# Mutating a minibinder against a deazaflavin-dependent oxidoreductase

The binder covers a loop-rich surface of an Actinomycetes deazaflavin-dependent oxidoreductase, a member of the nitroreductase family. Short stretches of helix and strand also contribute to this surface, which mixes aromatic, charged and small residues.

Target sequence: MDERIVRNQAVIEEFRANGGVVGGAYEGRDLLLLHHQGARTGASHISPLCYLPAGEALVVVAANGGRPNHPGWYHNLVARPEVEVEVGADRRSATARIAQGTERDALVQRFHQETPFFTRFADAAGREIPVVVIEPR

Starting binder, with 69 residues and three helices: SSPAAERLMEEWYAAFLRAYGLPPDELVRAAFRAYFEEQLALGRVDPTPEGRRRLSEAFLRPQADAIFR

Predicted structure:
């Protein structure tokens, strides 16, 4: 059994049981559950991600744990930008877009300043980290 | 938690920061404490240097694998 799949399932269960709050290693983190579909396969996936709020939008970063390639969920959102997210106890429709220019620069700076470990993973990746804005629909 | 458990948590948090070259951060410390206390309650804290390393890696892994995927 893939340890990552088991950990994600446990996070999803705790998230849903506690109104979007997950303790332990996730203590103090704002988390969402991203529902996305495989770009080629159409298979459904749920990914827990750390986010920062920006008005009514939720901002996530495609750091892929510091790996050099973009994560699969990023590619899925480019192909299928209309998604669903769970935040707190709420499940809502949203549209994903890629932040560019000065908007991207400001948002990535917020992640460097406010989000523990982001700088470490961004530096390790060695690529420009995509910043995705998830807007309510 | 007990005074001895608190001292151990603080020692291990400091070692975690050194091992990963990280500055102190109150959100990280709170998360580390929560994780440490959870593992202690489950009887999963091995007080050896290897146990410390394993706990530090297991604490960091969710950040890489789930939060910053």

All structures and outcomes here are computed predictions of the interface, and none has been tested by experiment. Each round mutates the running best, initially the starting design, and mutated positions always belong to the binder.

## Round 1: Ala31 to Ile, Ala64 to Gly, Arg69 to Asp

Ala31 lies in helix 2, Ala64 in helix 3 and Arg69 at the C-terminus. Their contacts are unknown, because the starting design cannot be placed reliably on the target. The variant ranks worse and is dropped. It too lacks a dependable pose, so contacts cannot explain the loss.

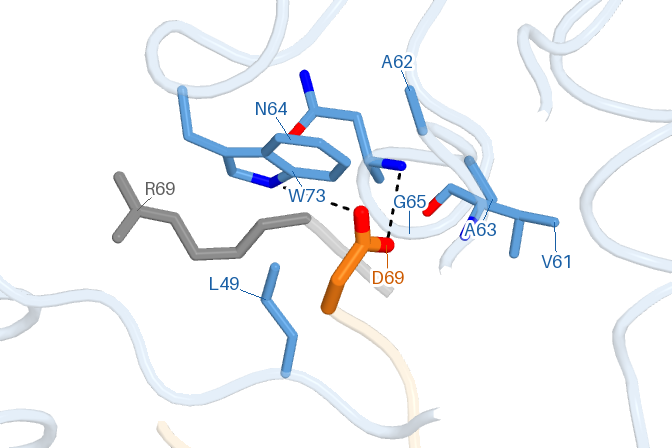
Arg69 to Asp near target Leu49, Asn64 and Trp73, with the old side chain gray, the new one orange and target residues blue. Each close-up shows one of several predicted models, with close polar atoms joined by dashes; only those that persist from model to model count as bonds in the text.

## Round 2: Glu38 to Lys, Ala66 to Phe

These mutations reverse a charge in helix 2 and add a ring to helix 3, at positions without known partners. The pair is predicted to be damaging. Placement remains uncertain, and neither mutation can be singled out.

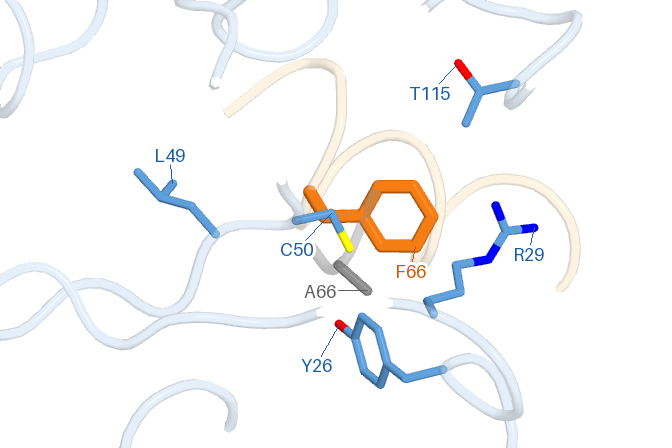
Ala66 to Phe, overlaid near target Tyr26, Arg29 and Cys50.

## Round 3: Ala66 to Met

The same alanine now becomes a long, flexible, nonpolar residue. Methionine is predicted to be tolerated, but it leaves the pose unresolved and is not kept.

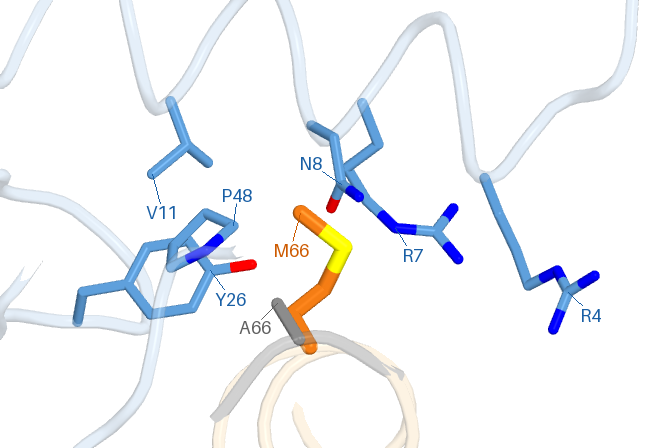
Ala66 to Met with target Arg7, Asn8 and Tyr26.

## Round 4: Ala30 to Pro, Ala64 to Val, Asp65 to Tyr

One residue changes in helix 2 and two in helix 3, none with established contacts. The result ranks worse. No clear interface emerges, although the poor helix-forming tendencies of proline and valine may contribute.

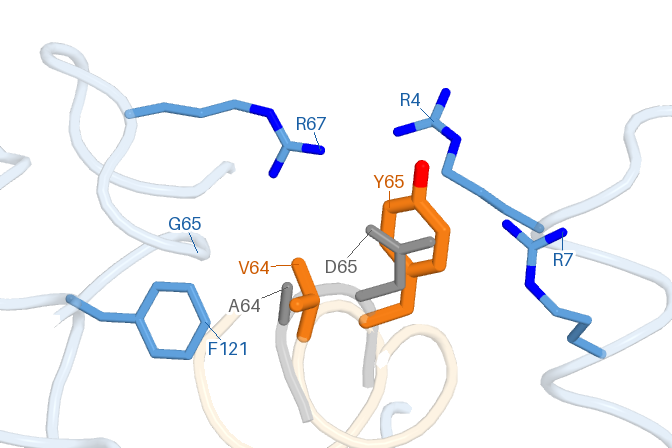
Asp65 to Tyr and Ala64 to Val with target Gly65, Arg67 and Phe121.

## Round 5: Phe59 to Tyr, Asp65 to Leu

Helix 3, still without assigned partners, gains a hydroxyl and loses a negative charge. This combination is predicted to be damaging, and the pose is too uncertain to suggest why.

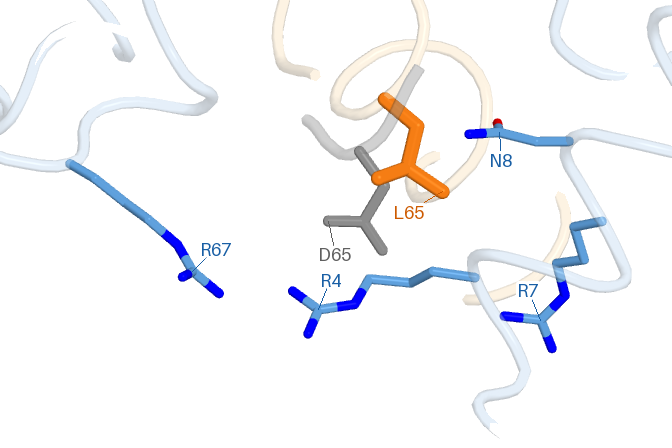
Asp65 to Leu with target Arg4, Arg7 and Arg67.

## Round 6: Phe59 to Val, Phe68 to Tyr

Two phenylalanines with unknown contacts change, one in helix 3 and one in the C-terminal tail. The ranking is about the same. The binder still has no settled position, and neither mutation is retained.

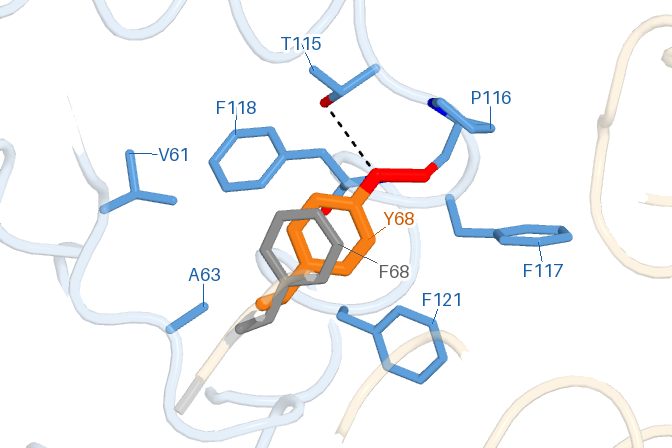
Phe68 to Tyr with target Phe117, Phe118 and Phe121.

## Round 7: Phe68 to Tyr

The tail mutation is now made alone. It is predicted to be tolerated, again without a reliable pose, which suggests that Val59 also had little effect in round 6. The starting design remains the running best.

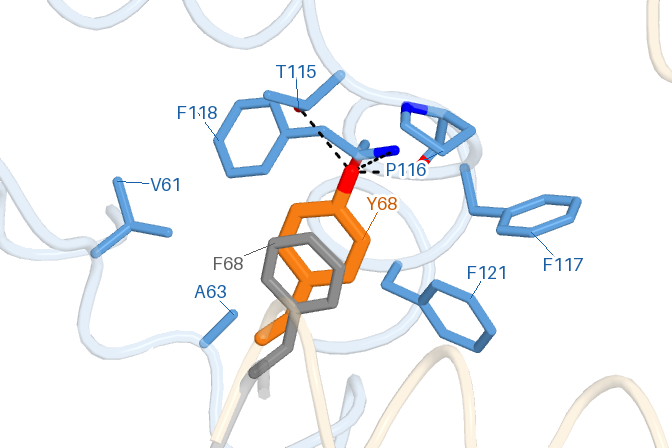
Phe68 to Tyr with target Val61, Thr115 and Phe118.

## Round 8: Ala30 to Asn

A polar amide replaces a helix 2 methyl group that has no known partner. The variant ranks about level with the start, yields no trustworthy contacts and is set aside.

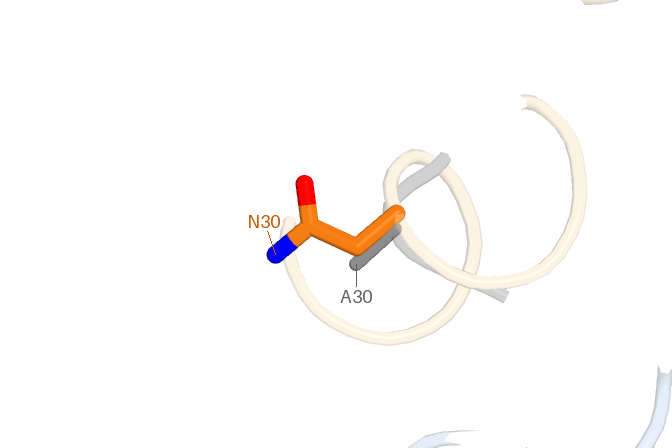
Ala30 to Asn, with no target residue near enough to be drawn.

## Round 9: Asp25 to Ser, Phe68 to Gln

Asp25 sits in the loop between helices 1 and 2 and, like Phe68 in the tail, has no defined contacts. The pair ranks better and becomes the running best.

The binder now adopts a defined pose. Gln68 rests against target Asn64 and Gly65 and hydrogen bonds to target Arg67, while its backbone bonds to target Trp73. Ser25 makes no persistent contact. The amide may help to locate the tail, but an indirect benefit from Ser25 is also possible.

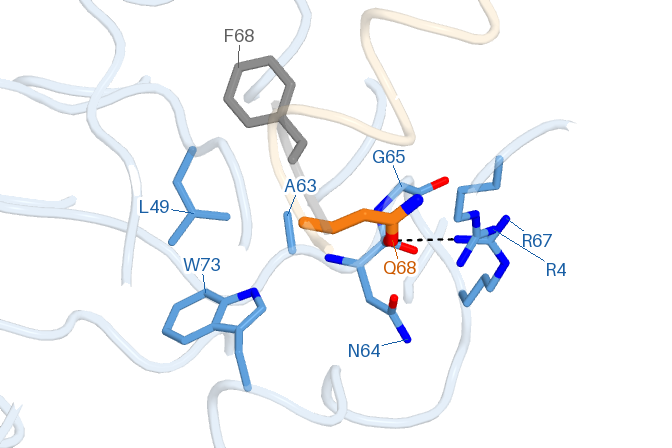
Phe68 to Gln with target Asn64, Gly65, Arg67 and Trp73.

## Round 10: Tyr20 to Trp, Ala31 to Tyr

Tyr20, in helix 1, lies against target Arg120 and hydrogen bonds to it through its own backbone. Ala31 only grazes target Gly24, Ala25 and Glu27. With both enlarged, the design ranks far worse and is discarded. The defined pose disappears, perhaps because tyrosine crowds the target loop beside position 31, though Trp20 could also be responsible.

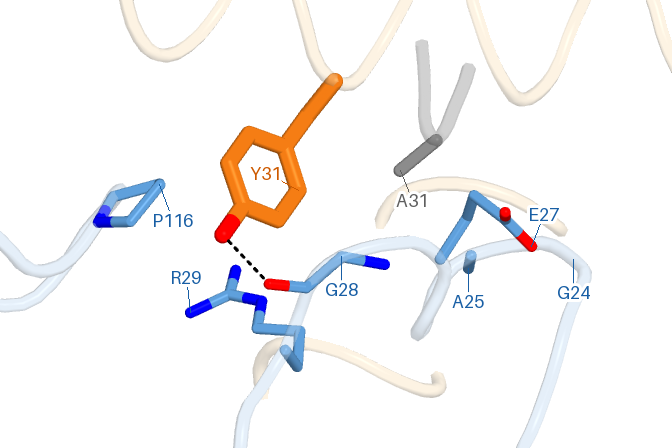
Ala31 to Tyr with target Gly24, Ala25 and Glu27.

## Round 11: Ala30 to Leu, Gln63 to Leu

Ala30 brushes target Glu27. Gln63, in helix 3, hydrogen bonds to target Arg29 and the backbone of target Ala25, and touches target Phe117. The two leucines are predicted to be severely damaging and are not kept. The binder can no longer be placed with confidence. Leucine cannot supply the amide's hydrogen bonds, a plausible cause that is not separated from the added bulk at position 30.

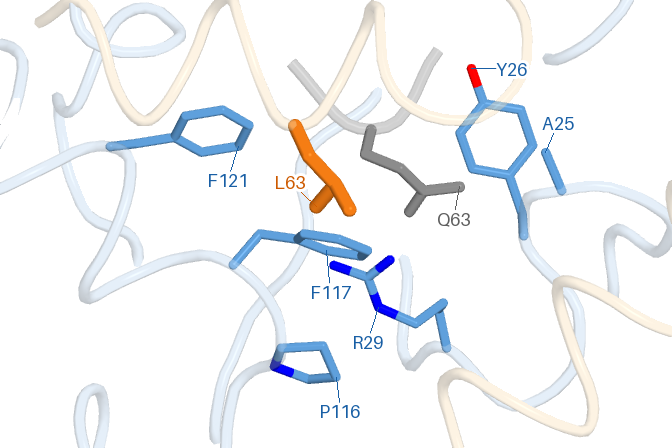
Gln63 to Leu, overlaid near target Ala25, Arg29 and Phe117.

## Round 12: Tyr20 to Glu, Pro62 to Arg, Gln68 to Phe

Tyr20 contacts target Arg120, Pro62 in helix 3 lies against target Ala25 and Tyr26, and Gln68 holds the contacts described in round 9. Together, the mutations are predicted to be advantageous, and all three enter the running best.

The pose shifts. Glu20 forms a salt bridge with target Arg120. Phe68 nestles among target Thr115, Phe117, Phe118 and Phe121, with backbone-to-backbone hydrogen bonds to target Asn64 and Gly65. Binder Leu60 reaches target Phe121, and binder Arg61 bonds to the backbone of target Gly65. Meanwhile, binder Ala34 leaves target Glu27, and binder Tyr35 and Phe59 leave target Ala25.

Charge pairing and aromatic burial probably outweigh two new like-charge approaches, binder Arg62 to target Arg7 and binder Arg61 to target Arg67. The starting design also carried Phe68, so that ring alone does not establish the pose.

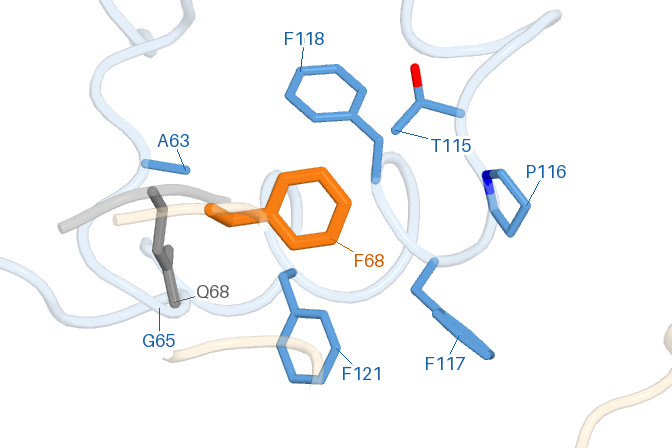
Gln68 to Phe, overlaid near target Thr115, Phe117, Phe118 and Phe121.

## Round 13: Ala66 to Val

Ala66 now rests on target Tyr26. Valine leaves the ranking essentially unchanged and is not adopted. It touches both target Ala25 and Tyr26, but binder Ile67 loses its contact with that tyrosine, so gain and loss may cancel.

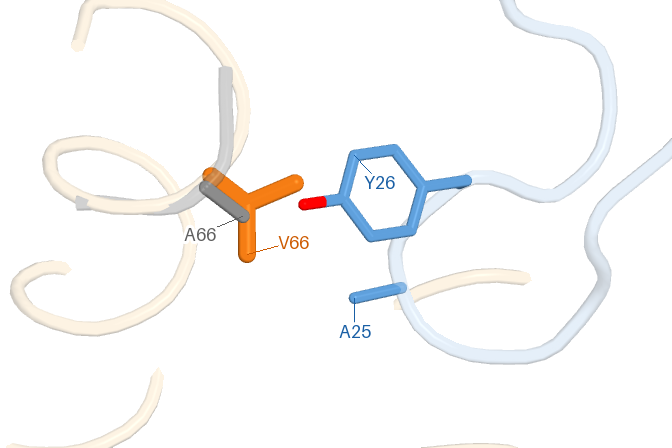
Ala66 to Val with target Ala25 and Tyr26.

## Round 14: Leu27 to Met, Val28 to Pro

Early in helix 2, Leu27 contacts target Gly28, Arg29 and Pro116, while Val28 contacts target Pro116 and Phe117. The pair is predicted to be tolerated, and the running best stands. Met27 keeps the same partners, Pro28 retains only target Pro116, and binder Gln63 regains its hydrogen bonds to target Ala25 and Arg29. Proline probably costs little this near the start of a helix.

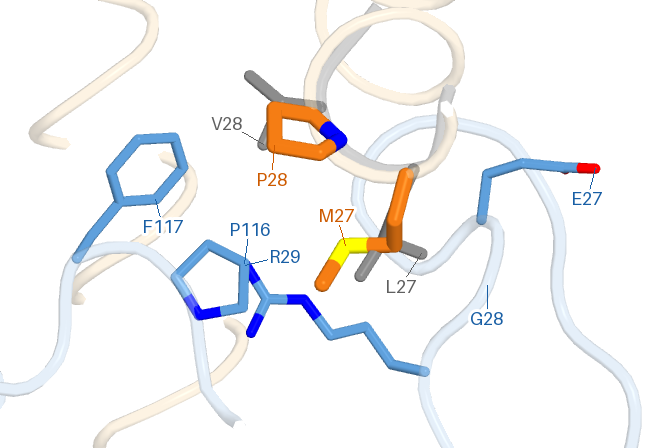
Leu27 to Met and Val28 to Pro with target Arg29, Pro116 and Phe117.

## Round 15: Arg69 to Lys

Arg69 lies along target Pro48 and Leu49 and hydrogen bonds to target Asn8 and the Pro48 backbone. Its own backbone bonds to target Asn64 and Trp73. Lysine ranks about the same and is not carried forward. It preserves the packing and its own backbone bonds, while its side chain bonds to target Tyr26 instead. Either long, basic residue appears to fit.

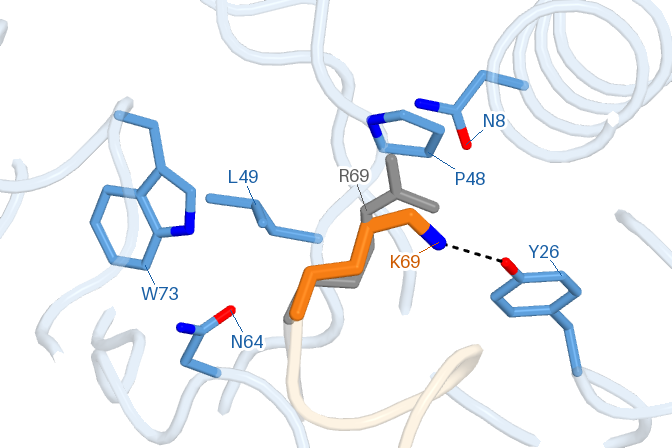
Arg69 to Lys with target Asn8, Tyr26, Pro48 and Leu49.

## Round 16: Arg62 to Gln

Arg62 holds its positive charge close to target Arg7. This single mutation ranks better and joins the running best. Gln62 settles against target Ala25, and binder Gln63 recovers its bonds to target Ala25 and Arg29. Those bonds also returned in round 14 without a net gain, so relief of charge repulsion is the likelier explanation.

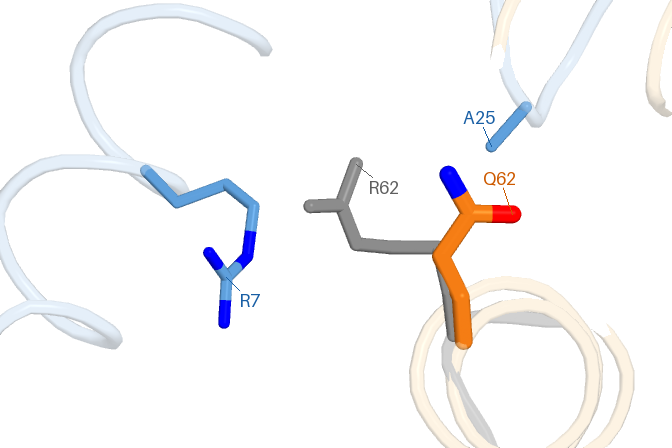
Arg62 to Gln with target Arg7 and Ala25.

## Round 17: Leu22 to Met, Ala64 to Gly

Leu22, in the loop after helix 1, touches target Phe117, and Ala64 sits against target Gly65 and Phe121. The pair is predicted to be advantageous and is kept. Met22 stays on the same ring, Gly64 only skims its two partners, and binder Leu27 loses target Pro116. These contacts do not explain the gain, and neither mutation is tested alone. Gly64 was also part of the variant that ranked worse in round 1.

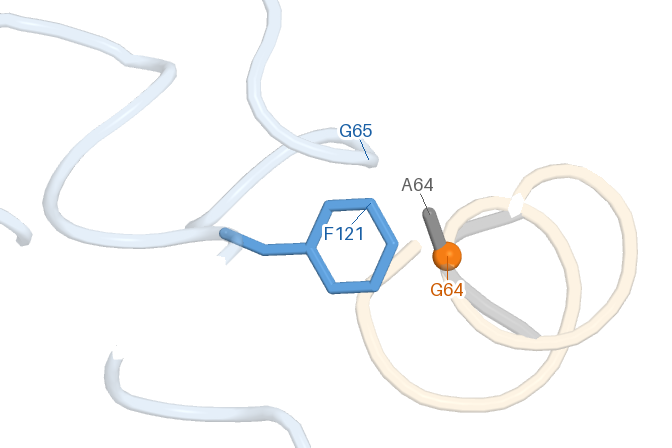
Ala64 to Gly with target Gly65 and Phe121.

## The final design

The round 17 design is the overall best, ranking far better than the start, with a confidently predicted interface. Its net mutations are Tyr20 to Glu, Leu22 to Met, Asp25 to Ser, Pro62 to Gln and Ala64 to Gly.

Final sequence: SSPAAERLMEEWYAAFLRAEGMPPSELVRAAFRAYFEEQLALGRVDPTPEGRRRLSEAFLRQQGDAIFR

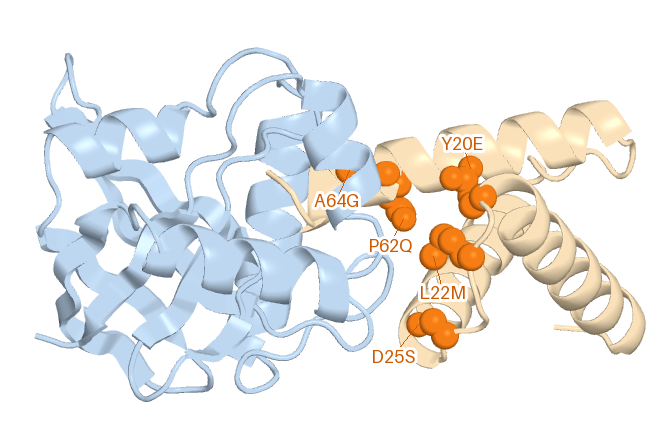
The final complex, with the target pale blue, the binder pale orange and side chains that differ from the start as orange spheres.

## What the predictions favor

The predictions favor a binder whose third helix and tail carry most of the interface, with nonpolar side chains covering the target's aromatic residues. Binder Phe68 sits in the phenylalanine cluster, and binder Phe16, Met22, Val28, Phe59 and Leu60 surround target Phe117. Binder Ala66 and Ile67 cover target Tyr26.

Around this core, the modelled interface pairs acidic binder residues at 20 and 65 with target Arg120 and Arg67, respectively. It uses a hydrogen-bonding amide at 63 for target Ala25 and Arg29, and a long, basic residue at 69 along target Pro48 and Leu49. At 62, neutral glutamine is preferred to arginine.

The clearest feature to avoid is a positive charge beside target Arg7. Evidence from combined mutations also cautions against losing the amide at binder position 63, placing tryptophan at 20, or adding large hydrophobic side chains at 30 and 31, where helix 2 passes close to a target loop.